Q: How does an antibody grip a largely helical surface where tryptophans and leucines sit among aspartates and arginines? The greasy side chains invite burial, while the charged ones need water or a partner. The site belongs to an HNH endonuclease family protein from Dietzia.

Target sequence: MDRSAAGCEVSTGILVDPYTGRLVDAGVTGVRGIHVDHIYPLAAAWDLGAWRWRPERRAAFANDVDRNLLAVIGSVNSAKGDATPEDWMPPDVARHCFYAARYLTAAIAYGLPVTNADHQVLAKAVSRCPVGD

Starting antibody Fv: VH: QVQLQQSGAELVRPGASVTLSCKASGYTFTRRAMHWVKQTPVHGLEWIGTIRPGSDYTAYNQKFKGKAILTAGKSSSTAYMELRSLTSEDSAVYYCTGDYNDALYWGQGTLVTVSA VL: DVVMTQTPLSLPVSLGDQASISCRSSQSLNDPFRFNALHWYLQKPGQSPNLLIYKISNRASGVPDRFSGSGSGTDFTLKISRVEAEDLGVYFCSQSAQPPVTFGGGTKLEIK

Co-folded model of the target and the binder:
């Protein structure tokens, strides 16, 4: 799937939405139906300490494709908004392990806190992770 | 609808402390930070500090460190600001504010008058 | 701290006039977390400030389209195409991109 900047061109390709597991054909739905989501939300990170980071570190976090960015269905991204796990988890419970692992990885990599309420939700989600691979 | 309802006007003596409150409704109190802003005719609008309810995280404008202490009651959806060792320079209108697209949504304000 | 400089400090107008208020920041407000975080508020007499324009050019809910915001870099402008009596008050610009949040000194829009 090929997406470009704002005002994106529609391209052909199939996305398996990481939050719902649904197949989406970008050629049918249009590129505007696919968003880039920050797993650990920028607004939460700002509120919880990123405002004190040097600008270079804020840029690294905001653009960290490997740790904190996903291509997702736009309607699912809009429902998530800036919510943390206390207020929103992926609709598909099968994706909860994946989401919790990614959220915690981003938090650890950047020294960001996880509130007690978020931790309780994330811990439950991690308990669904396969044991022993 | 978001509402920020602030406590009533305060008339206090120099050297005392006062605690102002801000009750939030219409959104999830722990989801977003809450800010406090001071307004005087001389200095205009000044950001005092920020609290994220439900966490220990607070942040202060350096000018107000030691003057203001921010706390929150999660169960009551209420933020608090204590102003310590009051002087006439602390006479002002104080606002609590919430986030709205990186901008501010304002409570109605609380007048604090410090007078001997 | 980022200094926000508004001009003019007082803007006398007749009803129906166009009004223009300038805001200049001491540094760029570009931040990857808070994009275009320059905002305008109106404080009517006896009221708290109310959000008018957020992120340079977006009108808040219920704000008439005679209000427009523009600008980039360090230079920003609020325009009122046709001033009405309900527009009178003090206008503040503010940046929230670089802590601490800072405000302009205000522009009083008043009748000649």
């Amino acid at each position: 799937m090929d997406r470009s900047a704002a005002g994106c061109e529609v391209s052909t390709g199939i996305l398996v939405d990481p939050y719902t597991g649904r197949l989406v054909d970008a050629g049918v739905t249009g590129v505007r139906g696919i968003h880039v989501d920050h797993i650990y939300p920028l607004a939460a990170a700002w509120d919880l300490g990123a405002w004190r980071w040097r600008p270079e570190r804020r840029a690294a976090f905001a653009n960290d494709v490997d740790r904190n960015l996903l291509a997702v269905i736009g309607s699912v991204n809009s429902a998530k908004g800036d919510a943390t796990p206390e207020d929103w988890m992926p609709p598909d419970v099968a994706r909860h392990c994946f989401y919790a692992a990614r959220y915690l990885t981003a938090a650890i990599a950047y020294g960001l806190p996880v509130t007690n309420a978020d931790h309780q939700v994330l811990a439950k989600a991690v308990s669904r992770c396969p044991v022993g691979d | 609808q978001v509402q920020l309802q602030q406590s009533g006007a305060e008339l206090v003596r120099p050297g005392a402390s006062v605690t102002l409150s801000c009750k939030a409704s219409g959104y999830t109190f722990t989801r977003r930070a809450m800010h406090w802003v001071k307004q005087t005719p001389v200095h205009g609008l000044e950001w005092i500090g920020t609290i994220r309810p439900g966490s220990d995280y607070t942040a202060y404008n350096q000018k107000f460190k030691g003057k203001a202490i921010l706390t929150a009651g999660k169960s009551s959806s209420t933020a608090y600001m204590e102003l310590r060792s009051l002087t006439s320079e602390d006479s002002a209108v104080y606002y609590c504010t919430g986030d709205y697209n990186d901008a501010l949504y304002w409570g109605q304000g609380t007048l604090v008058t410090v007078s001997a | 701290d980022v200094v926000m400089t508004q001009t003019p400090l007082s803007l006398p107008v007749s009803l129906g006039d166009q009004a223009s208020i300038s805001c200049r920041s001491s540094q760029s407000l570009n931040d990857p977390f808070r994009f275009n975080a320059l905002h305008w508020y109106l404080q009517k007499p006896g009221q708290s400030p109310n959000l008018l324009i957020y992120k340079i050019s977006n009108r808040a809910s219920g704000v008439p389209d005679r209000f427009s915001g523009s600008g980039s870099g360090t230079d920003f402008t609020l325009k009122i195409s046709r001033v009405e009596a309900e527009d009178l008050g003090v206008y503040f610009c503010s940046q929230s991109a670089q802590p601490p949040v800072t405000f302009g000194g205000g522009t009083k829009l008043e009748i000649k």

A: It has to accommodate both chemistries side by side. Every structure and outcome here is a computer prediction, not a measurement. Numbering runs sequentially along each chain, not by an antibody scheme. Antibody residues are marked VH or VL, and all others are the target's.

Q: What happens with VH Ser55→Ala in CDR-H2 and VL Phe33→Ile in CDR-L1?

A: Predicted affinity increases, and this mutant becomes the incumbent. VL Phe33 spreads across a mostly hydrophobic patch, whereas the smaller isoleucine keeps to Leu42, Trp46 and Arg58. VH Ser55 grazes Leu48 and Thr115, and the alanine has no lasting contact. The antibody also shifts, giving VH Arg31 a salt bridge to Asp47. Isoleucine may allow better seating, but neither edit can be credited alone.

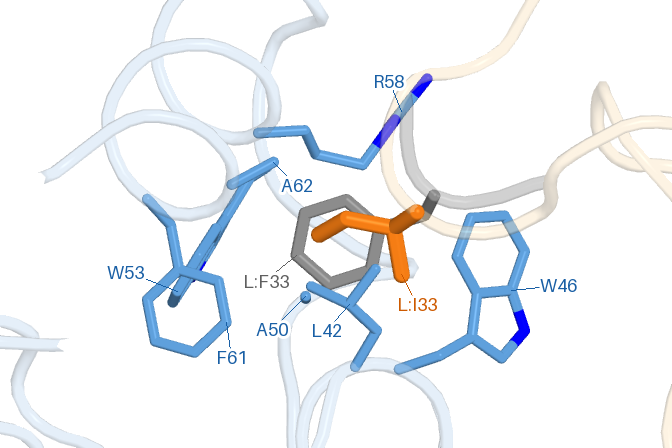
VL Phe33→Ile, with the old side chain gray, the new one orange, and target residues including Leu42, Trp46 and Arg58 blue. Each close-up shows one of several predicted models, with close polar atoms joined by dashes; the discussion ignores those that don't recur across predictions.

Q: What about VL Pro32→Phe with VL Ile33→Gln?

A: The calculation strongly disfavors the pair. In the incumbent, VL Pro32 rests against Arg58 and Ala59, but the mutant has no reliable placement, so its contacts are unknown. Losing proline's rigidity or putting an amide beside Leu42 and Trp46 could be responsible.

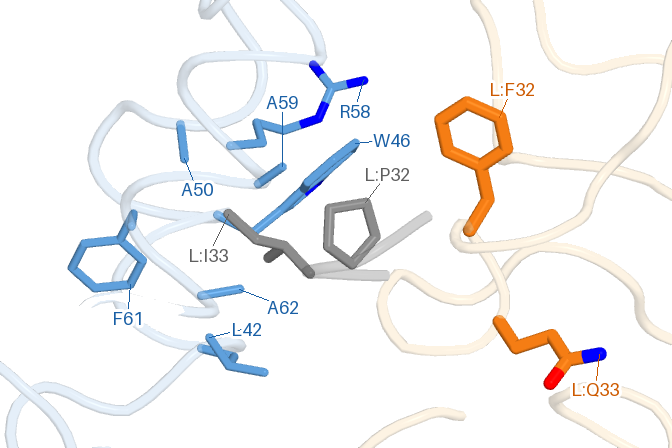
VL Pro32→Phe and VL Ile33→Gln laid onto the earlier pose, near Leu42, Trp46, Arg58 and Ala59.

Q: And VH Arg52→His with VH Tyr57→Phe, both in CDR-H2?

A: They are predicted to weaken binding. Both original residues lie against Trp51. In a shifted pose, the histidine hydrogen-bonds to Asp47, the phenylalanine meets Trp51 and target Arg52, and VH Arg31 trades Asp47 for Asp87. A hydrogen bond may be poor compensation for that lost charge pairing at Asp47.

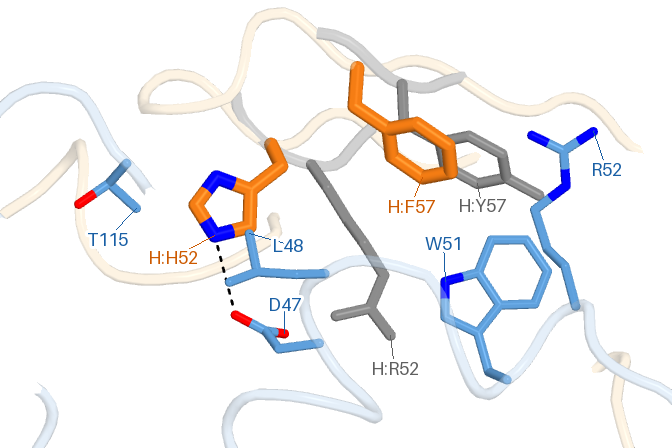
VH Arg52→His and VH Tyr57→Phe near Asp47, Leu48 and Trp51, with the old binder laid onto the new pose.

Q: How do VH Ala55→Ile and VH Tyr57→Glu fare?

A: Predicted affinity is essentially unchanged, so the incumbent stays. The isoleucine reaches Leu48, while the glutamate gives up tyrosine's contact with Trp51 for a salt bridge to target Arg52. Gains and losses may cancel, since exposed ion pairs often contribute little.

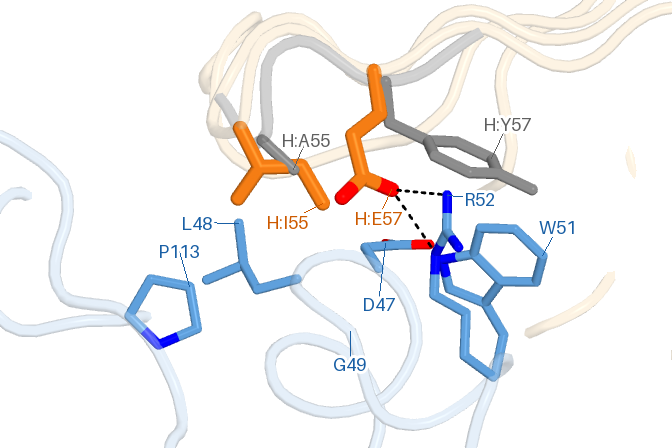
VH Ala55→Ile and VH Tyr57→Glu near Leu48, Trp51 and target Arg52, with the old binder laid onto the new pose.

Q: What of VH Tyr57→Trp with VL Asp31→Ile?

A: The predicted effect is about neutral, and neither edit is kept. The new ring still touches Trp51. At VL position 31, a salt bridge to Arg58 gives way to nonpolar contact, and the backbone of VL Pro32 picks up a hydrogen bond to that arginine, perhaps making up the difference.

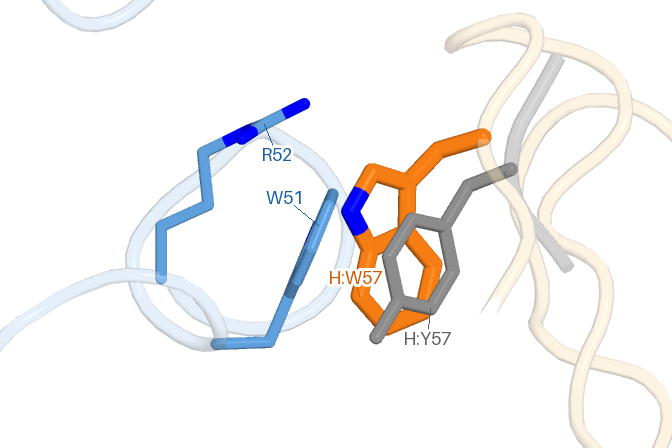
VH Tyr57→Trp beside the target's Trp51 and Arg52.

Q: Suppose the edits are VH Arg32→Gly, in CDR-H1, and VH Arg52→Tyr?

A: That mutant is predicted to destabilize the complex. VH Arg32 forms a salt bridge with Asp47, which glycine only brushes. The tyrosine keeps the contact with Trp51 and also lies against Asp47, but carries no charge. Removing positive charge near this carboxylate is a plausible cost.

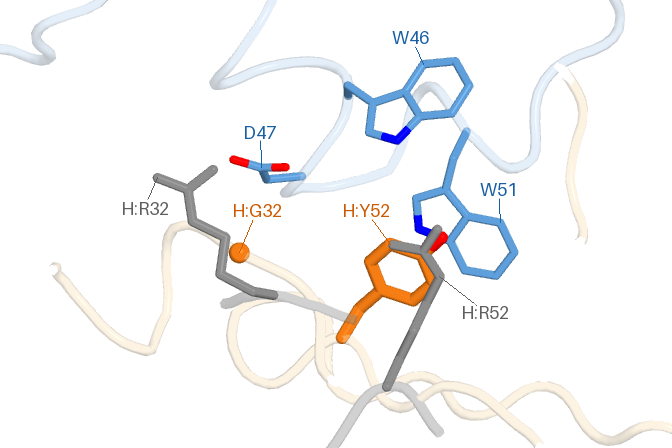
VH Arg32→Gly and VH Arg52→Tyr with Trp46, Asp47 and Trp51.

Q: What comes of VH Ala55→Trp plus VL Arg34→Lys?

A: Predicted affinity decreases. The lysine touches Trp46 as the arginine does, and the tryptophan adds contact with Ala44, Asp47, Leu48, Thr84 and Thr115. However, the pose moves and VH Arg31 leaves Asp47, so the extra bulk may displace more than it contributes.

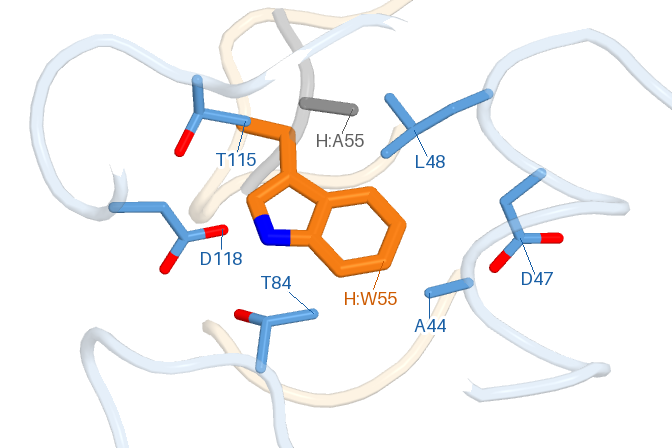
VH Ala55→Trp among Ala44, Asp47, Leu48, Thr84 and Thr115, with the old binder laid onto the new pose.

Q: And VL Pro32→Val with VL Ile33→Phe?

A: The predicted effect is negative. Valine keeps proline's partners and adds Ala62, while the restored phenylalanine again reaches Ala45, Ala50 and Phe61. These broader contacts do not explain the decline, though a change in loop shape might.

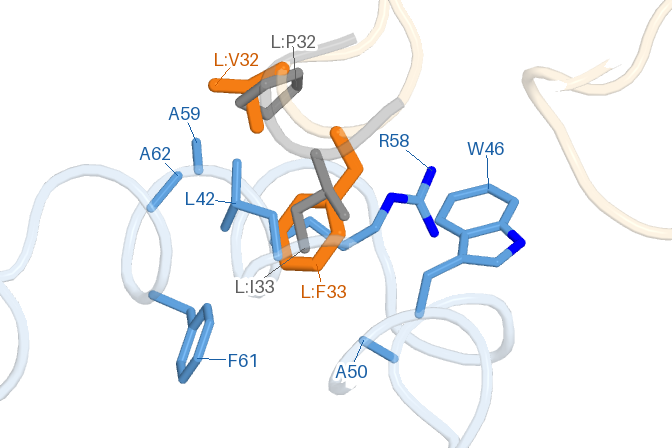
VL Pro32→Val and VL Ile33→Phe facing Leu42, Trp46, Arg58, Phe61 and Ala62.

Q: How does VH Arg52→Tyr do alongside VL Ile33→Trp?

A: Predicted affinity falls sharply. No trustworthy bound arrangement emerges to compare with the old contacts. Tryptophan may be too large for isoleucine's place against Leu42 and Trp46, and losing the arginine beside Trp51 may also matter.

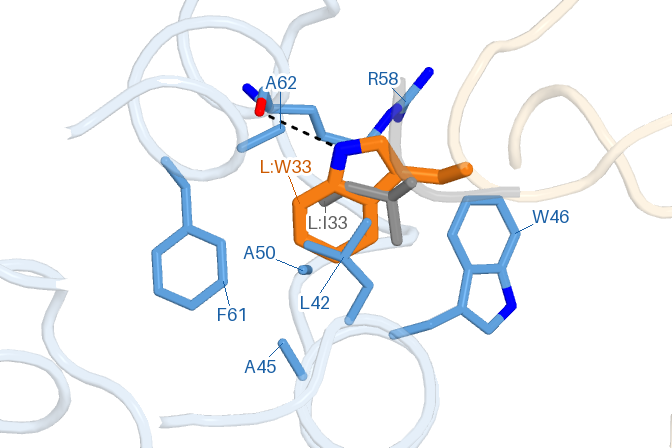
VL Ile33→Trp with Leu42, Trp46, Arg58 and Phe61.

Q: What about VL Pro32→Val with VL Ile33→Thr?

A: This is predicted to weaken binding greatly, again leaving the antibody's position uncertain. Threonine branches like isoleucine but is smaller and polar. The same valine does less harm when paired with phenylalanine, which suggests that the patch around Leu42 and Trp46 prefers a hydrophobic partner at VL position 33.

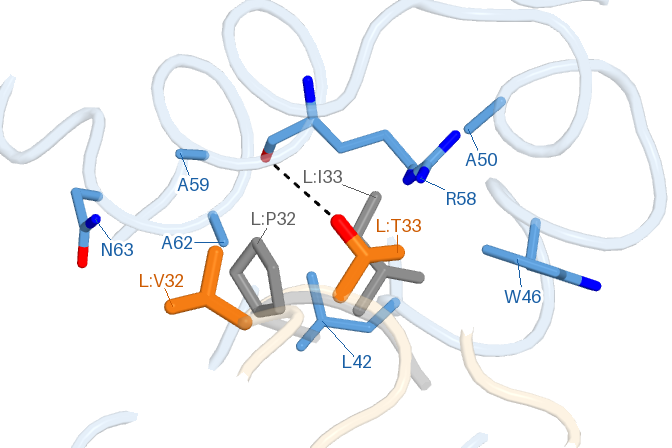
VL Pro32→Val and VL Ile33→Thr near Leu42, Trp46, Arg58 and Ala59.

Q: What follows from VH Arg52→Ile with VL Gln98→Glu, in CDR-L3?

A: The predicted effect is strongly negative. The glutamate gains a salt bridge to Arg58, which glutamine hardly reaches, but the isoleucine only skims Asp47 and Trp51. The loss of arginine's reach and charge is a likely cause, although the glutamate cannot be cleared.

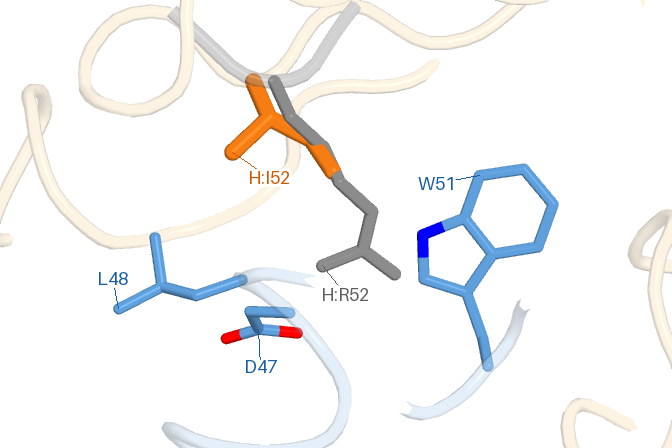
VH Arg52→Ile near Asp47, Leu48 and Trp51, with the old binder laid onto the new pose.

Q: And VL Arg34→Gln with VL Gln98→Arg?

A: These are predicted to destabilize the complex severely. VL Gln34 preserves the contact with Trp46, but VL Arg98 brings a positive charge close to Arg58, so repulsion probably contributes. Elsewhere, VH Arg31 loses Asp47 and VH Arg52 leaves Trp51.

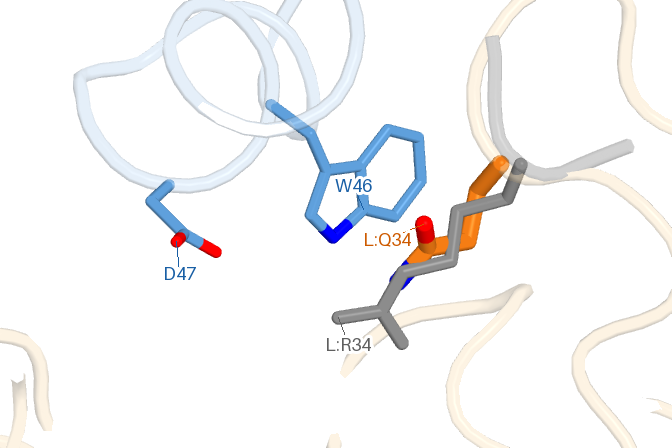
VL Arg34→Gln beside Trp46 and Asp47.

Q: What happens with VH Arg31→Pro and VL Pro99→Tyr?

A: The pair is predicted to strengthen binding greatly, and this mutant becomes the incumbent. VL Pro99 simply rests on Trp46, whereas the tyrosine hydrogen-bonds to it and lies against both Trp46 and Trp51. VH Pro31 gives up the arginine's contacts with Ala44 and Asp47, but the pose shifts and VH Arg52 takes them over, salt bridge included. VH Arg52 and VH Tyr57 both leave Trp51. An aromatic ring with a polar tip plausibly suits the tryptophans, though its share of the gain cannot be separated from the proline's.

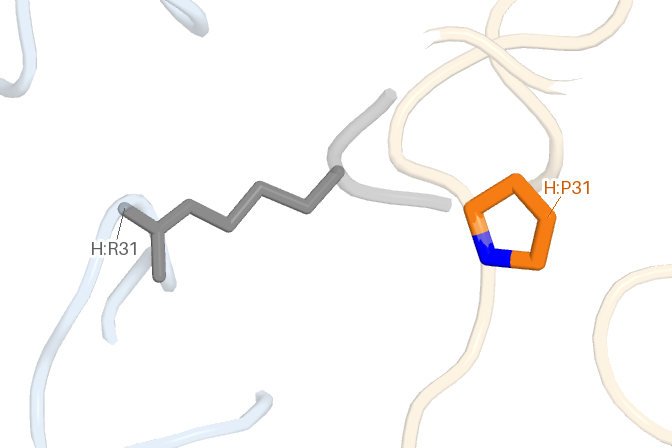
VH Arg31→Pro, with the old binder laid onto the new pose and no target residue near enough to draw.

Q: How about VL Ile33→Gln with VL Tyr99→Met?

A: Against the new incumbent, this is heavily disfavored by the calculation, and no dependable pose is found. Methionine lacks the ring and hydroxyl that tyrosine offers Trp46 and Trp51, and glutamine puts a polar group where isoleucine meets Leu42. Either could account for the loss.

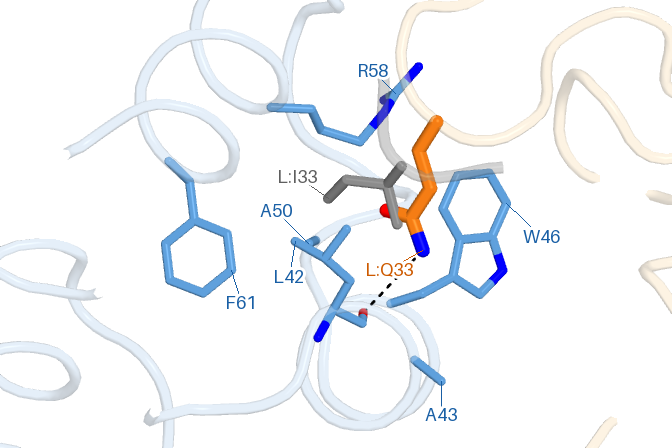
VL Ile33→Gln with Leu42, Trp46, Arg58 and Phe61.

Q: Which design comes out best overall?

A: The one carrying VH Arg31→Pro, VH Ser55→Ala, VL Phe33→Ile and VL Pro99→Tyr. Its predicted binding is far stronger than the starting antibody's, and its interface is modelled with confidence.

Its sequence: VH: QVQLQQSGAELVRPGASVTLSCKASGYTFTPRAMHWVKQTPVHGLEWIGTIRPGADYTAYNQKFKGKAILTAGKSSSTAYMELRSLTSEDSAVYYCTGDYNDALYWGQGTLVTVSA VL: DVVMTQTPLSLPVSLGDQASISCRSSQSLNDPIRFNALHWYLQKPGQSPNLLIYKISNRASGVPDRFSGSGSGTDFTLKISRVEAEDLGVYFCSQSAQYPVTFGGGTKLEIK

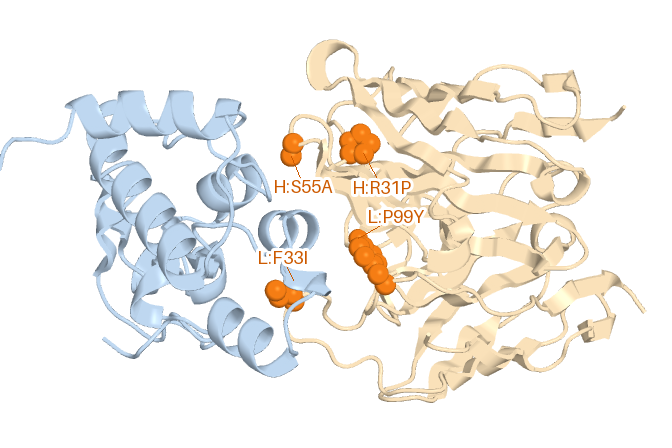
The whole final complex, with the target pale blue, the binder pale orange and side chains that differ from the start as orange spheres.

Q: So what does this target want from a binder?

A: The predictions favor a compact hydrophobic side chain at VL position 33, against Leu42 and Trp46, and a hydrogen-bonding aromatic at VL position 99, against Trp46 and Trp51, the latter seen only together with VH Pro31. They also favor keeping VH Arg52, which pairs with Asp47, and VL Pro32 and VL Arg34, which cover Arg58 and Trp46 respectively. Every mutant replacing one of these three is disfavored, though always with a second edit present.

Around that core, VL Asp31 pairs with Arg58 and the framework residue VH Lys74 with Glu86 and Asp87. VL position 31 and VH position 57 appear to allow some variation. The predictions argue against polar or very bulky residues at VL position 33, positive charge at VL position 98, and assuming that more contact means a better fit.